A binder for the poly(3-hydroxyalkanoate) polymerase subunit PhaE faces a chemically mixed site. Helices and an extended loop present nonpolar side chains alongside charged groups and exposed backbone, so a partner has to cover the former without stripping the latter of their hydrogen bonds. The candidates compared here are variants of a helical minibinder of 73 residues. Nothing was measured: every structure and outcome is a computational prediction.

Target sequence: MPRLSAPPDRFSQNWLQSLDGRTSIAQVMRERWQQFTDDLGGSDRLSYAQRSLVERALWLEYWMQQQEQALAAGGDFDVGKWTQAANSLQGICAKLGLERQARDVPDLADYLKAKAAQ

Starting binder sequence: LSRKILLLMLKALKGSGPKMKKYFKDFKNVFLKLFNLNEKSGTKNLNKAEEIVKDGDDKDIDDVASYMLDIIQ

Folding the sequences together gives this model.
């Protein structure tokens, strides 16, 4: 079975394990896996379903980053698809218990008034 | 999330029509949830931000981007 030189165009189970380990992208993605699972208390504390969600979250983050890079370079960009991916990522983070206490935001009108006085 | 990327996204969302209205609504909700903003104050101010982006010029959009980046720091 040929190994992948980069994350696949569509999410697939075990895509992370399918990366050619000699590539820098495989090393980066596996480091992100380690960091993400460490935040959850370590991969040995996660169920199969939770590990599958982490793998999907990492794929979504990569895909979104690629779309952002294409946007910055003047390439094709679909804000609707990007937003759907971001919503999926947020849903995964919520399912995994990574939500934090919500913060209040300053009033926009006050912010703009203060900025204009500078 | 970089300033350049946010500016480009806001400009893409400025378009008219029901498709872009839906995308902007979804974008606001995702921004609020992903960056953990208070629902009442966040929704109020993101709705104001949307109106400024839809009606405003490039400077207005730049000011909104600055606001959105500052509140997620």
């Amino acid at each position: 079975m040929p190994r992948l030189s980069a994350p696949p165009d569509r999410f697939s189970q075990n895509w992370l394990q399918s990366l050619d380990g000699r590539t820098s992208i495989a090393q980066v993605m596996r480091e992100r896996w380690q960091q993400f699972t460490d935040d959850l208390g370590g991969s040995d504390r996660l169920s199969y379903a939770q590990r599958s969600l982490v793998e999907r979250a990492l794929w979504l983050e990569y895909w979104m980053q690629q779309q952002e890079q294409a946007l910055a370079a003047g390439g094709d960009f679909d804000v609707g698809k990007w937003t759907q991916a971001a919503n999926s990522l947020q849903g995964i983070c919520a399912k995994l218990g990574l939500e934090r206490q919500a913060r209040d935001v300053p009033d926009l009108a006050d912010y703009l008034k203060a900025k204009a006085a500078q | 999330l970089s300033r350049k990327i946010l500016l480009l996204m806001l400009k893409a969302l400025k378009g008219s029509g029901p498709k872009m209205k839906k995308y902007f609504k979804d974008f606001k909700n995702v921004f609020l949830k992903l960056f953990n903003l208070n629902e009442k104050s966040g929704t109020k101010n993101l709705n104001k931000a949307e109106e400024i982006v839809k009606d405003g010029d490039d400077k207005d959009i730049d000011d909104v981007a600055s606001y959105m980046l500052d509140i997620i720091q």

Each candidate is made from, and compared with, the current lead, which is initially the starting binder. Replacements always refer to binder residues.

## Candidate 1: N45Y

The predicted effect of N45Y on binding, judged against the current lead, is a large reduction. In the binder's third helix, N45 lies against target V105, D107 and L108 and hydrogen bonds to the L108 backbone. The tyrosine variant cannot be placed reliably on the target, which suggests that a bulky ring substitutes poorly for the compact amide.

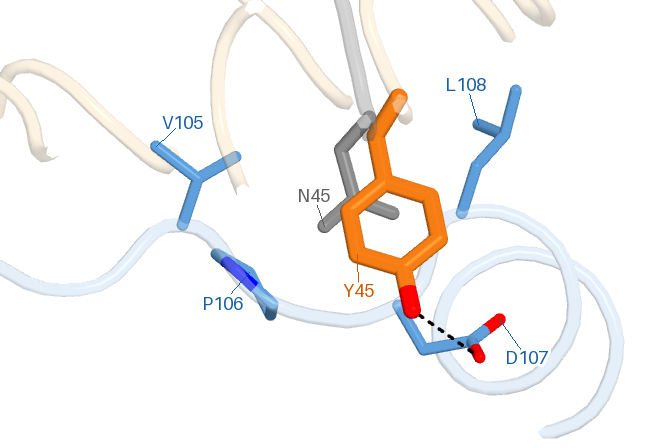
N45Y beside target V105, P106, D107 and L108, with the old side chain gray, the new one orange and target residues blue. Throughout, dashed lines are the polar contacts of just the one model drawn; a bond that most other predictions lack is treated as absent in the text.

## Candidate 2: N36Q

The N36Q variant is predicted to bind about as tightly as the current lead, which is retained. This binder loop position pairs with target R103 through the backbone, a bond that glutamine preserves. The longer side chain also reaches target E99 and R100 and hydrogen bonds to the R100 backbone, without evident benefit.

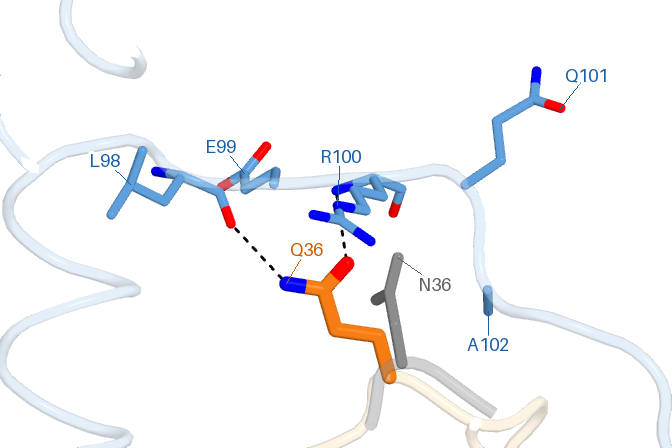
N36Q beside the target segment from L98 to A102.

## Candidate 3: L8R

Against the target, the L8R variant performs far worse in the prediction than the current lead. L8, in the binder's first helix, makes a nonpolar contact with target L71, whereas arginine yields no dependable bound arrangement. Placing a charge against leucine is the likely cost.

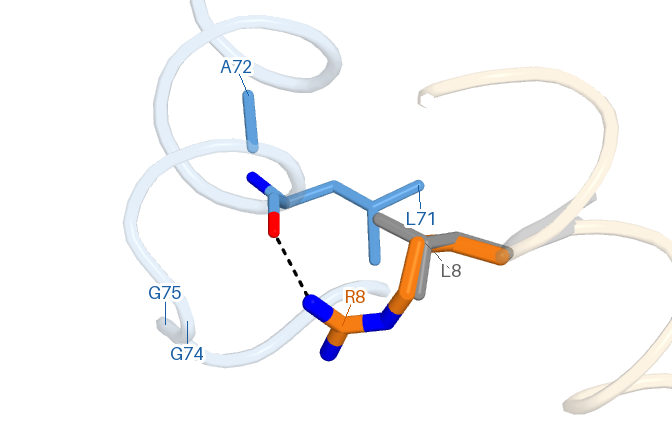
L8R with target L71, A72, G74 and G75.

## Candidate 4: A12N

The computed effect of A12N on binding is positive, and this candidate becomes the current lead. Alanine at this first-helix position has no persistent contact, while asparagine reaches target V79. The added reach may help cover the target surface, although no hydrogen bond to the target explains why an amide should suit.

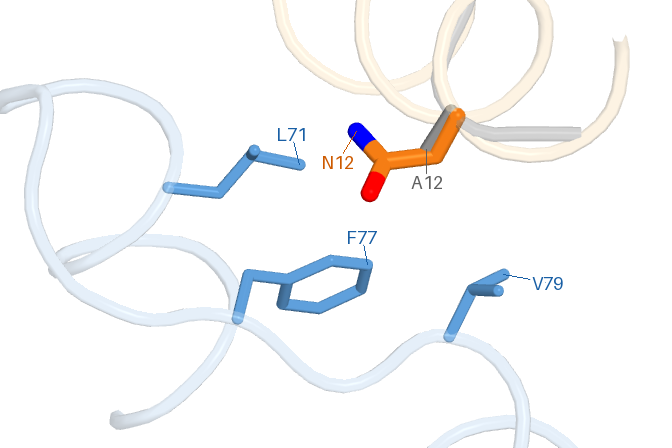
A12N with target L71, F77 and V79.

## Candidate 5: K28R

Judged against the current lead, the predicted effect of K28R is neutral, and lysine stays. Neither side chain engages the target steadily from this position in the second helix, and the charge is conserved. Contacts shift elsewhere, with target V79 meeting binder Y23 instead of N12, for example, but to no apparent net effect.

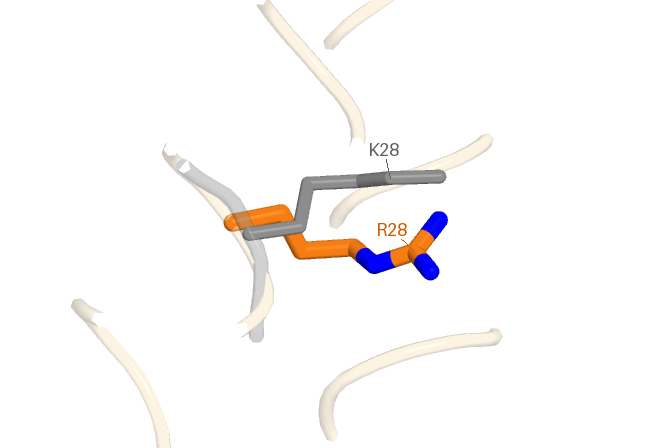
K28R, with no target residue near enough to be drawn.

## Candidate 6: Y67W and I72Y

Taken together, Y67W and I72Y are expected to give weaker binding than the current lead. In the binder's fourth helix, W67 retains tyrosine's hydrogen bond to the target P106 backbone and its contacts with L108 and Y111, but leans on V105 in place of P106. Binder Y72 only grazes target R103, losing the backbone hydrogen bond made by I72. Contacts along the first helix also rearrange, and neither replacement can be blamed individually.

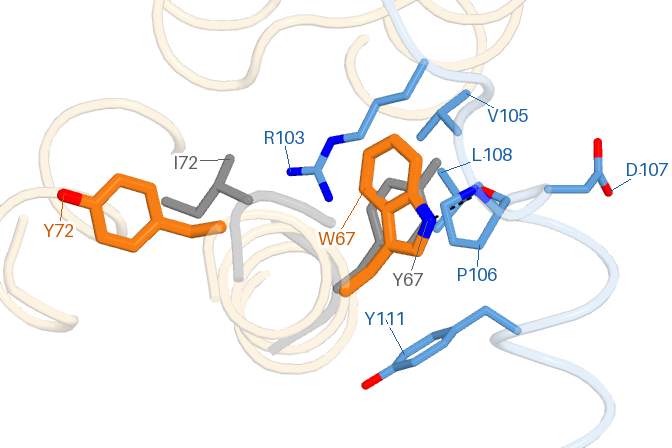
Y67W and I72Y with target R103, V105 to L108, and Y111.

## Candidate 7: V30L

The modelled V30L variant fares far worse against the target than the current lead. V30, in the binder's second helix, rests against target A86 and N87. With leucine, no reliable complex emerges. Since both residues are nonpolar, the probable difficulty is insufficient room between the helices.

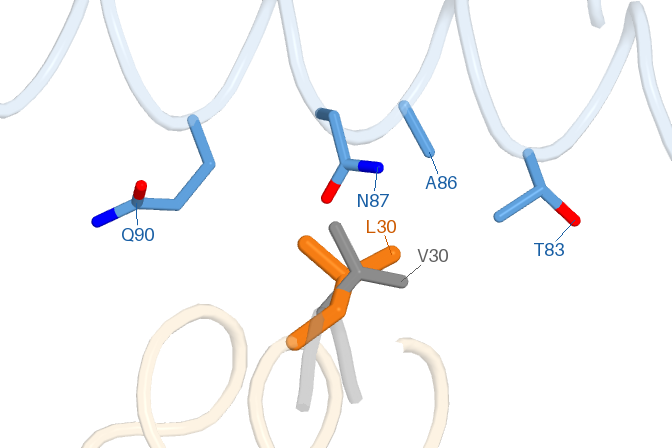
V30L with target T83, A86, N87 and Q90.

## Candidate 8: V30A

The effect of V30A on predicted binding is positive, and the replacement joins A12N in the current lead. Alanine only brushes target T83, A86 and N87. Meanwhile, binder L34 moves from target Q90 to the nonpolar L89, and binder N12 loses its contact with target V79. Considered with the leucine result, this suggests that a small side chain lets the helices settle together more favorably.

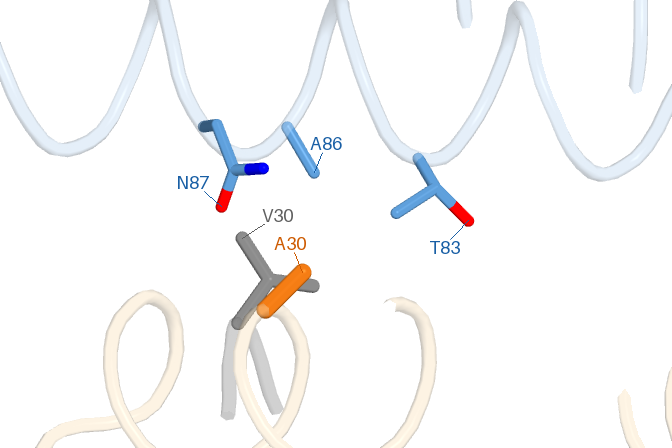
V30A with target T83, A86 and N87.

## Candidate 9: N36M

Relative to the current lead, N36M brings a reduction in predicted binding. In this lead, binder N36 hydrogen bonds to the backbone of target R100 and Q101. Methionine keeps the main-chain pairing with target R103 and lies against E99 and R100, but forfeits those polar bonds. That may explain why glutamine, which still offers an amide, is better tolerated.

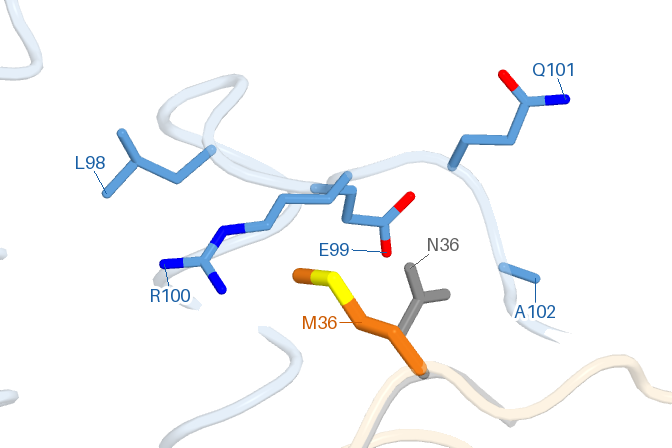
N36M beside the target segment from L98 to A102.

## Candidate 10: F27N

Taken alone, F27N is predicted to leave binding much weaker than in the current lead. F27 extends from the binder's second helix onto target W82, and the asparagine variant has no well-defined placement. A small polar group presumably cannot replace the broad nonpolar surface that phenylalanine offers to tryptophan.

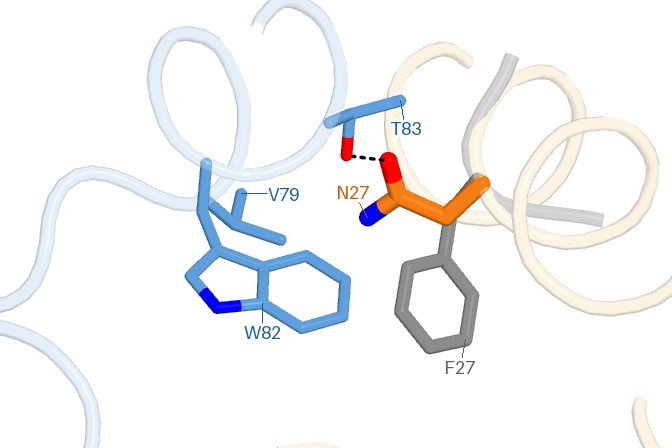
F27N with target V79, W82 and T83.

## Candidate 11: L37D

Against the target, the L37D variant is computed to perform far worse than the current lead. Binder loop residue L37 nestles against target R103 and V105, whereas aspartate leaves the bound geometry uncertain. A short carboxylate probably sacrifices nonpolar contact while being costly to remove from water.

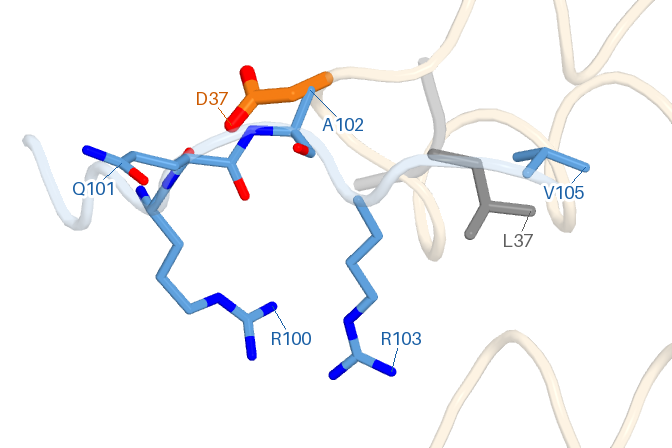
L37D, overlaid on the current lead's pose, with target R100 to R103 and V105.

## Candidate 12: N12A

The predicted effect of reverting to alanine with N12A is strongly negative, so asparagine remains. In the current lead, binder N12 only skims target L71 and F77; alanine makes no lasting contact, and binder Y23 gains one with target V79. The direction agrees with the earlier A12N result, but these contacts do not explain the size of the loss.

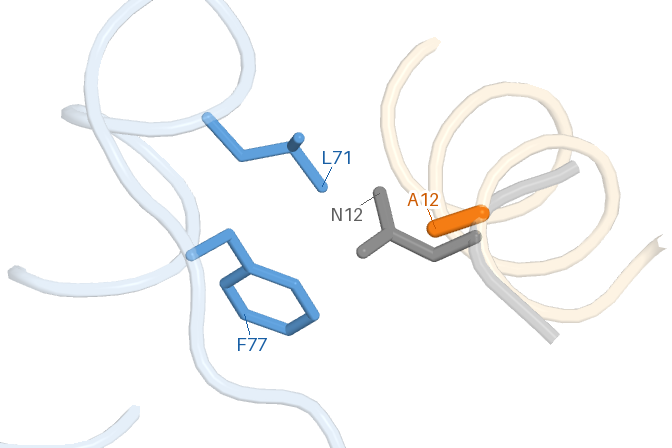
N12A with target L71 and F77.

## Candidate 13: N45Y

Judged against a current lead that now carries N12 and A30, N45Y again causes a large reduction in predicted binding. This time tyrosine can be placed, lying along target V105 to L108 and hydrogen bonding to D107. However, the bond to the target L108 backbone disappears, as does the salt bridge between binder K48 and target D107. The new contacts apparently do not compensate.

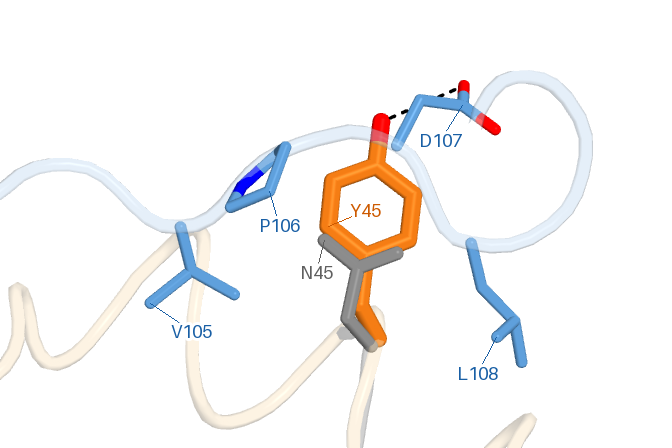
N45Y with target V105, P106, D107 and L108.

## Candidate 14: Q73D

The Q73D variant is expected to bind less tightly than the current lead. The binder's terminal glutamine hydrogen bonds through its backbone to target R103, whereas aspartate makes only marginal contact. No salt bridge forms despite the complementary charge, so the lost bond plausibly accounts for the decline.

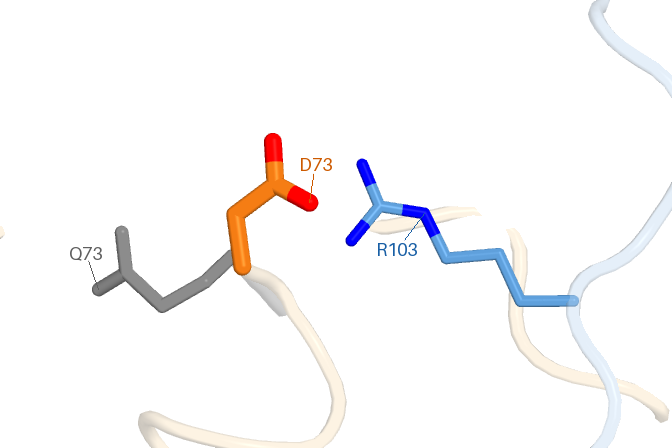
Q73D with target R103.

## Candidate 15: L37E

In the prediction, the L37E variant performs far worse than the current lead. Glutamate gives up leucine's contacts with target R103 and V105 and scarcely meets Q90, R100 and A102. Binder N36 and N38 also lose their backbone pairing with target R103. Together with the aspartate result, this suggests that a nonpolar residue here holds the binder loop in register.

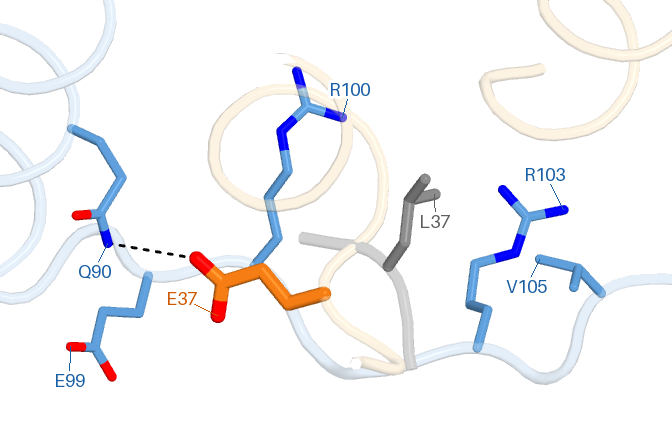
L37E with target Q90, E99, R100, R103 and V105.

## Candidate 16: S66D

The modelled effect of S66D on binding is negative. In the binder's fourth helix, serine's hydrogen bond to target K115 becomes a salt bridge, so the contacts alone do not explain the loss. One possibility is that another carboxylate between binder D63 and D70 costs more in repulsion than the ion pair returns.

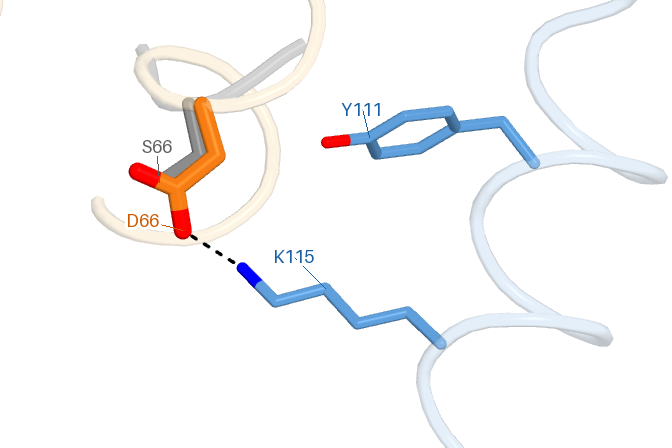
S66D with target Y111 and K115.

## Candidate 17: N36G and L69F

The joint effect of N36G and L69F on predicted binding is an improvement, and both enter the current lead. Glycine retains the backbone pairing with target R103 but loses asparagine's bonds to R100 and Q101. Binder position 69 has no steady target contact before or after, and binder I72 and Q73 lose their backbone bonds to target R103. The gain is therefore not evident from the contacts. Glycine might ease the loop's conformation, or phenylalanine might support the fold, but their contributions cannot be separated.

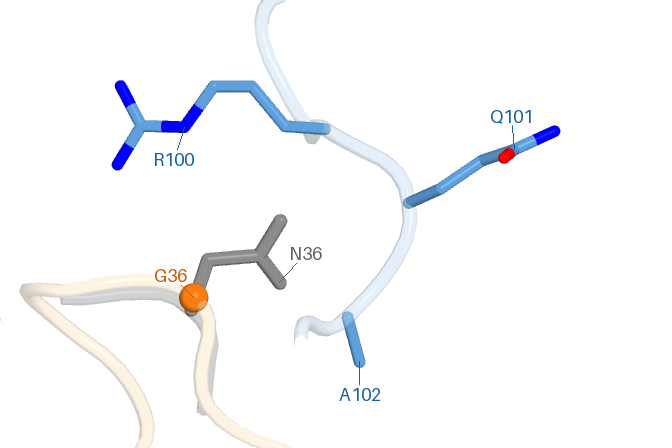
N36G with target R100, Q101 and A102.

## Candidate 18: K33R and G42A

The variant carrying K33R and G42A is predicted to bind about as tightly as the current lead, and neither replacement is kept. Arginine rests against target Q90 as lysine does, and alanine, like glycine, lies at the fringe of target V105. The similar contacts are consistent with the similar outcome.

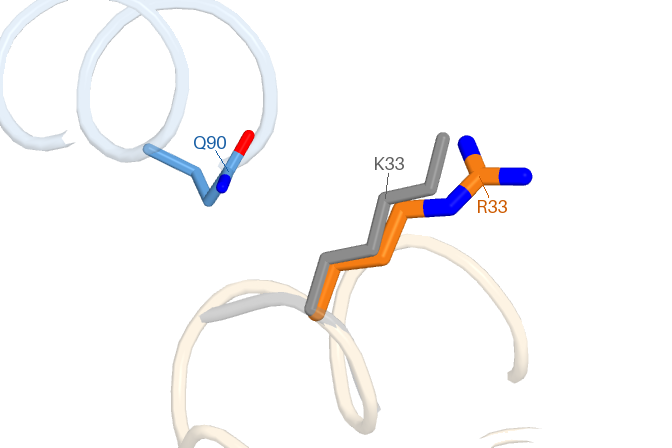
K33R with target Q90.

## Candidate 19: N45M

Against the target, the N45M variant is predicted to perform far worse than the current lead. Methionine still meets target V105 and L108, but loses contact with D107 and the hydrogen bond to the L108 backbone. The salt bridge from binder K48 to target D107 also breaks. The parallel with tyrosine implies that this position depends on asparagine's particular size and hydrogen bonding.

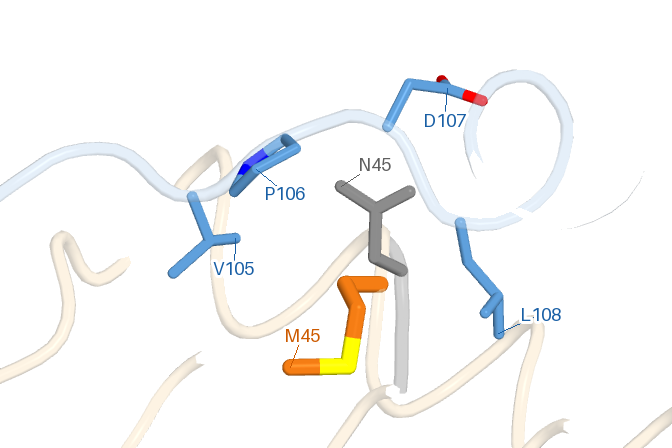
N45M with target V105, P106, D107 and L108.

## The resulting design

The best design overall is candidate 17, which carries A12N, V30A, N36G and L69F. It ranks far above the starting binder in the predictions, and its interface is modelled with confidence.

Final binder sequence: LSRKILLLMLKNLKGSGPKMKKYFKDFKNAFLKLFGLNEKSGTKNLNKAEEIVKDGDDKDIDDVASYMFDIIQ

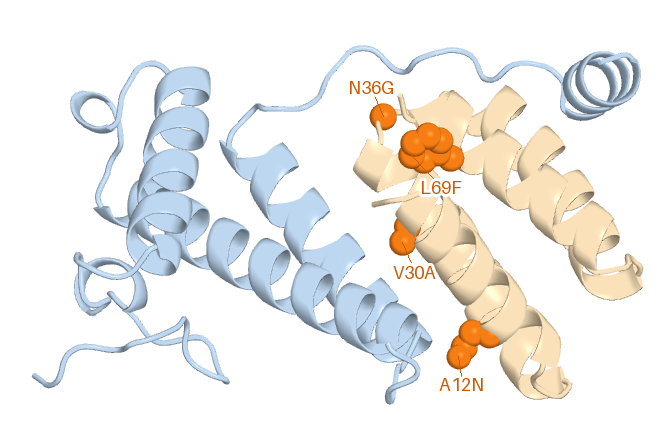
The final complex, with the target pale blue, the binder pale orange and the side chains that differ from the start shown as orange spheres.

On the target's helical surface, the predictions favor nonpolar binder residues: L8 against target L71, M9 and F27 against target W82, and L34 against target A86 and L89. Arginine at binder position 8 and asparagine at 27 are strongly disfavored. Position 30 does best when small, with alanine ahead of valine and leucine far behind, while position 12 prefers asparagine to alanine for reasons the contacts leave open.

Along the target loop, the predictions favor backbone pairing of binder positions 36 and 38 with target R103, with leucine between them. Glycine at 36 is supported only in combination with F69. Binder N45 supplies a compact amide for the target L108 backbone, next to the salt bridge from binder K48 to target D107, and binder Y67 spans target P106, L108 and Y111, with serine preferred beside it. The replacements to avoid in this part of the binder are acids at 37, tyrosine or methionine at 45 and, less severely, methionine at 36, aspartate at 66 or 73, and the pairing of W67 with Y72.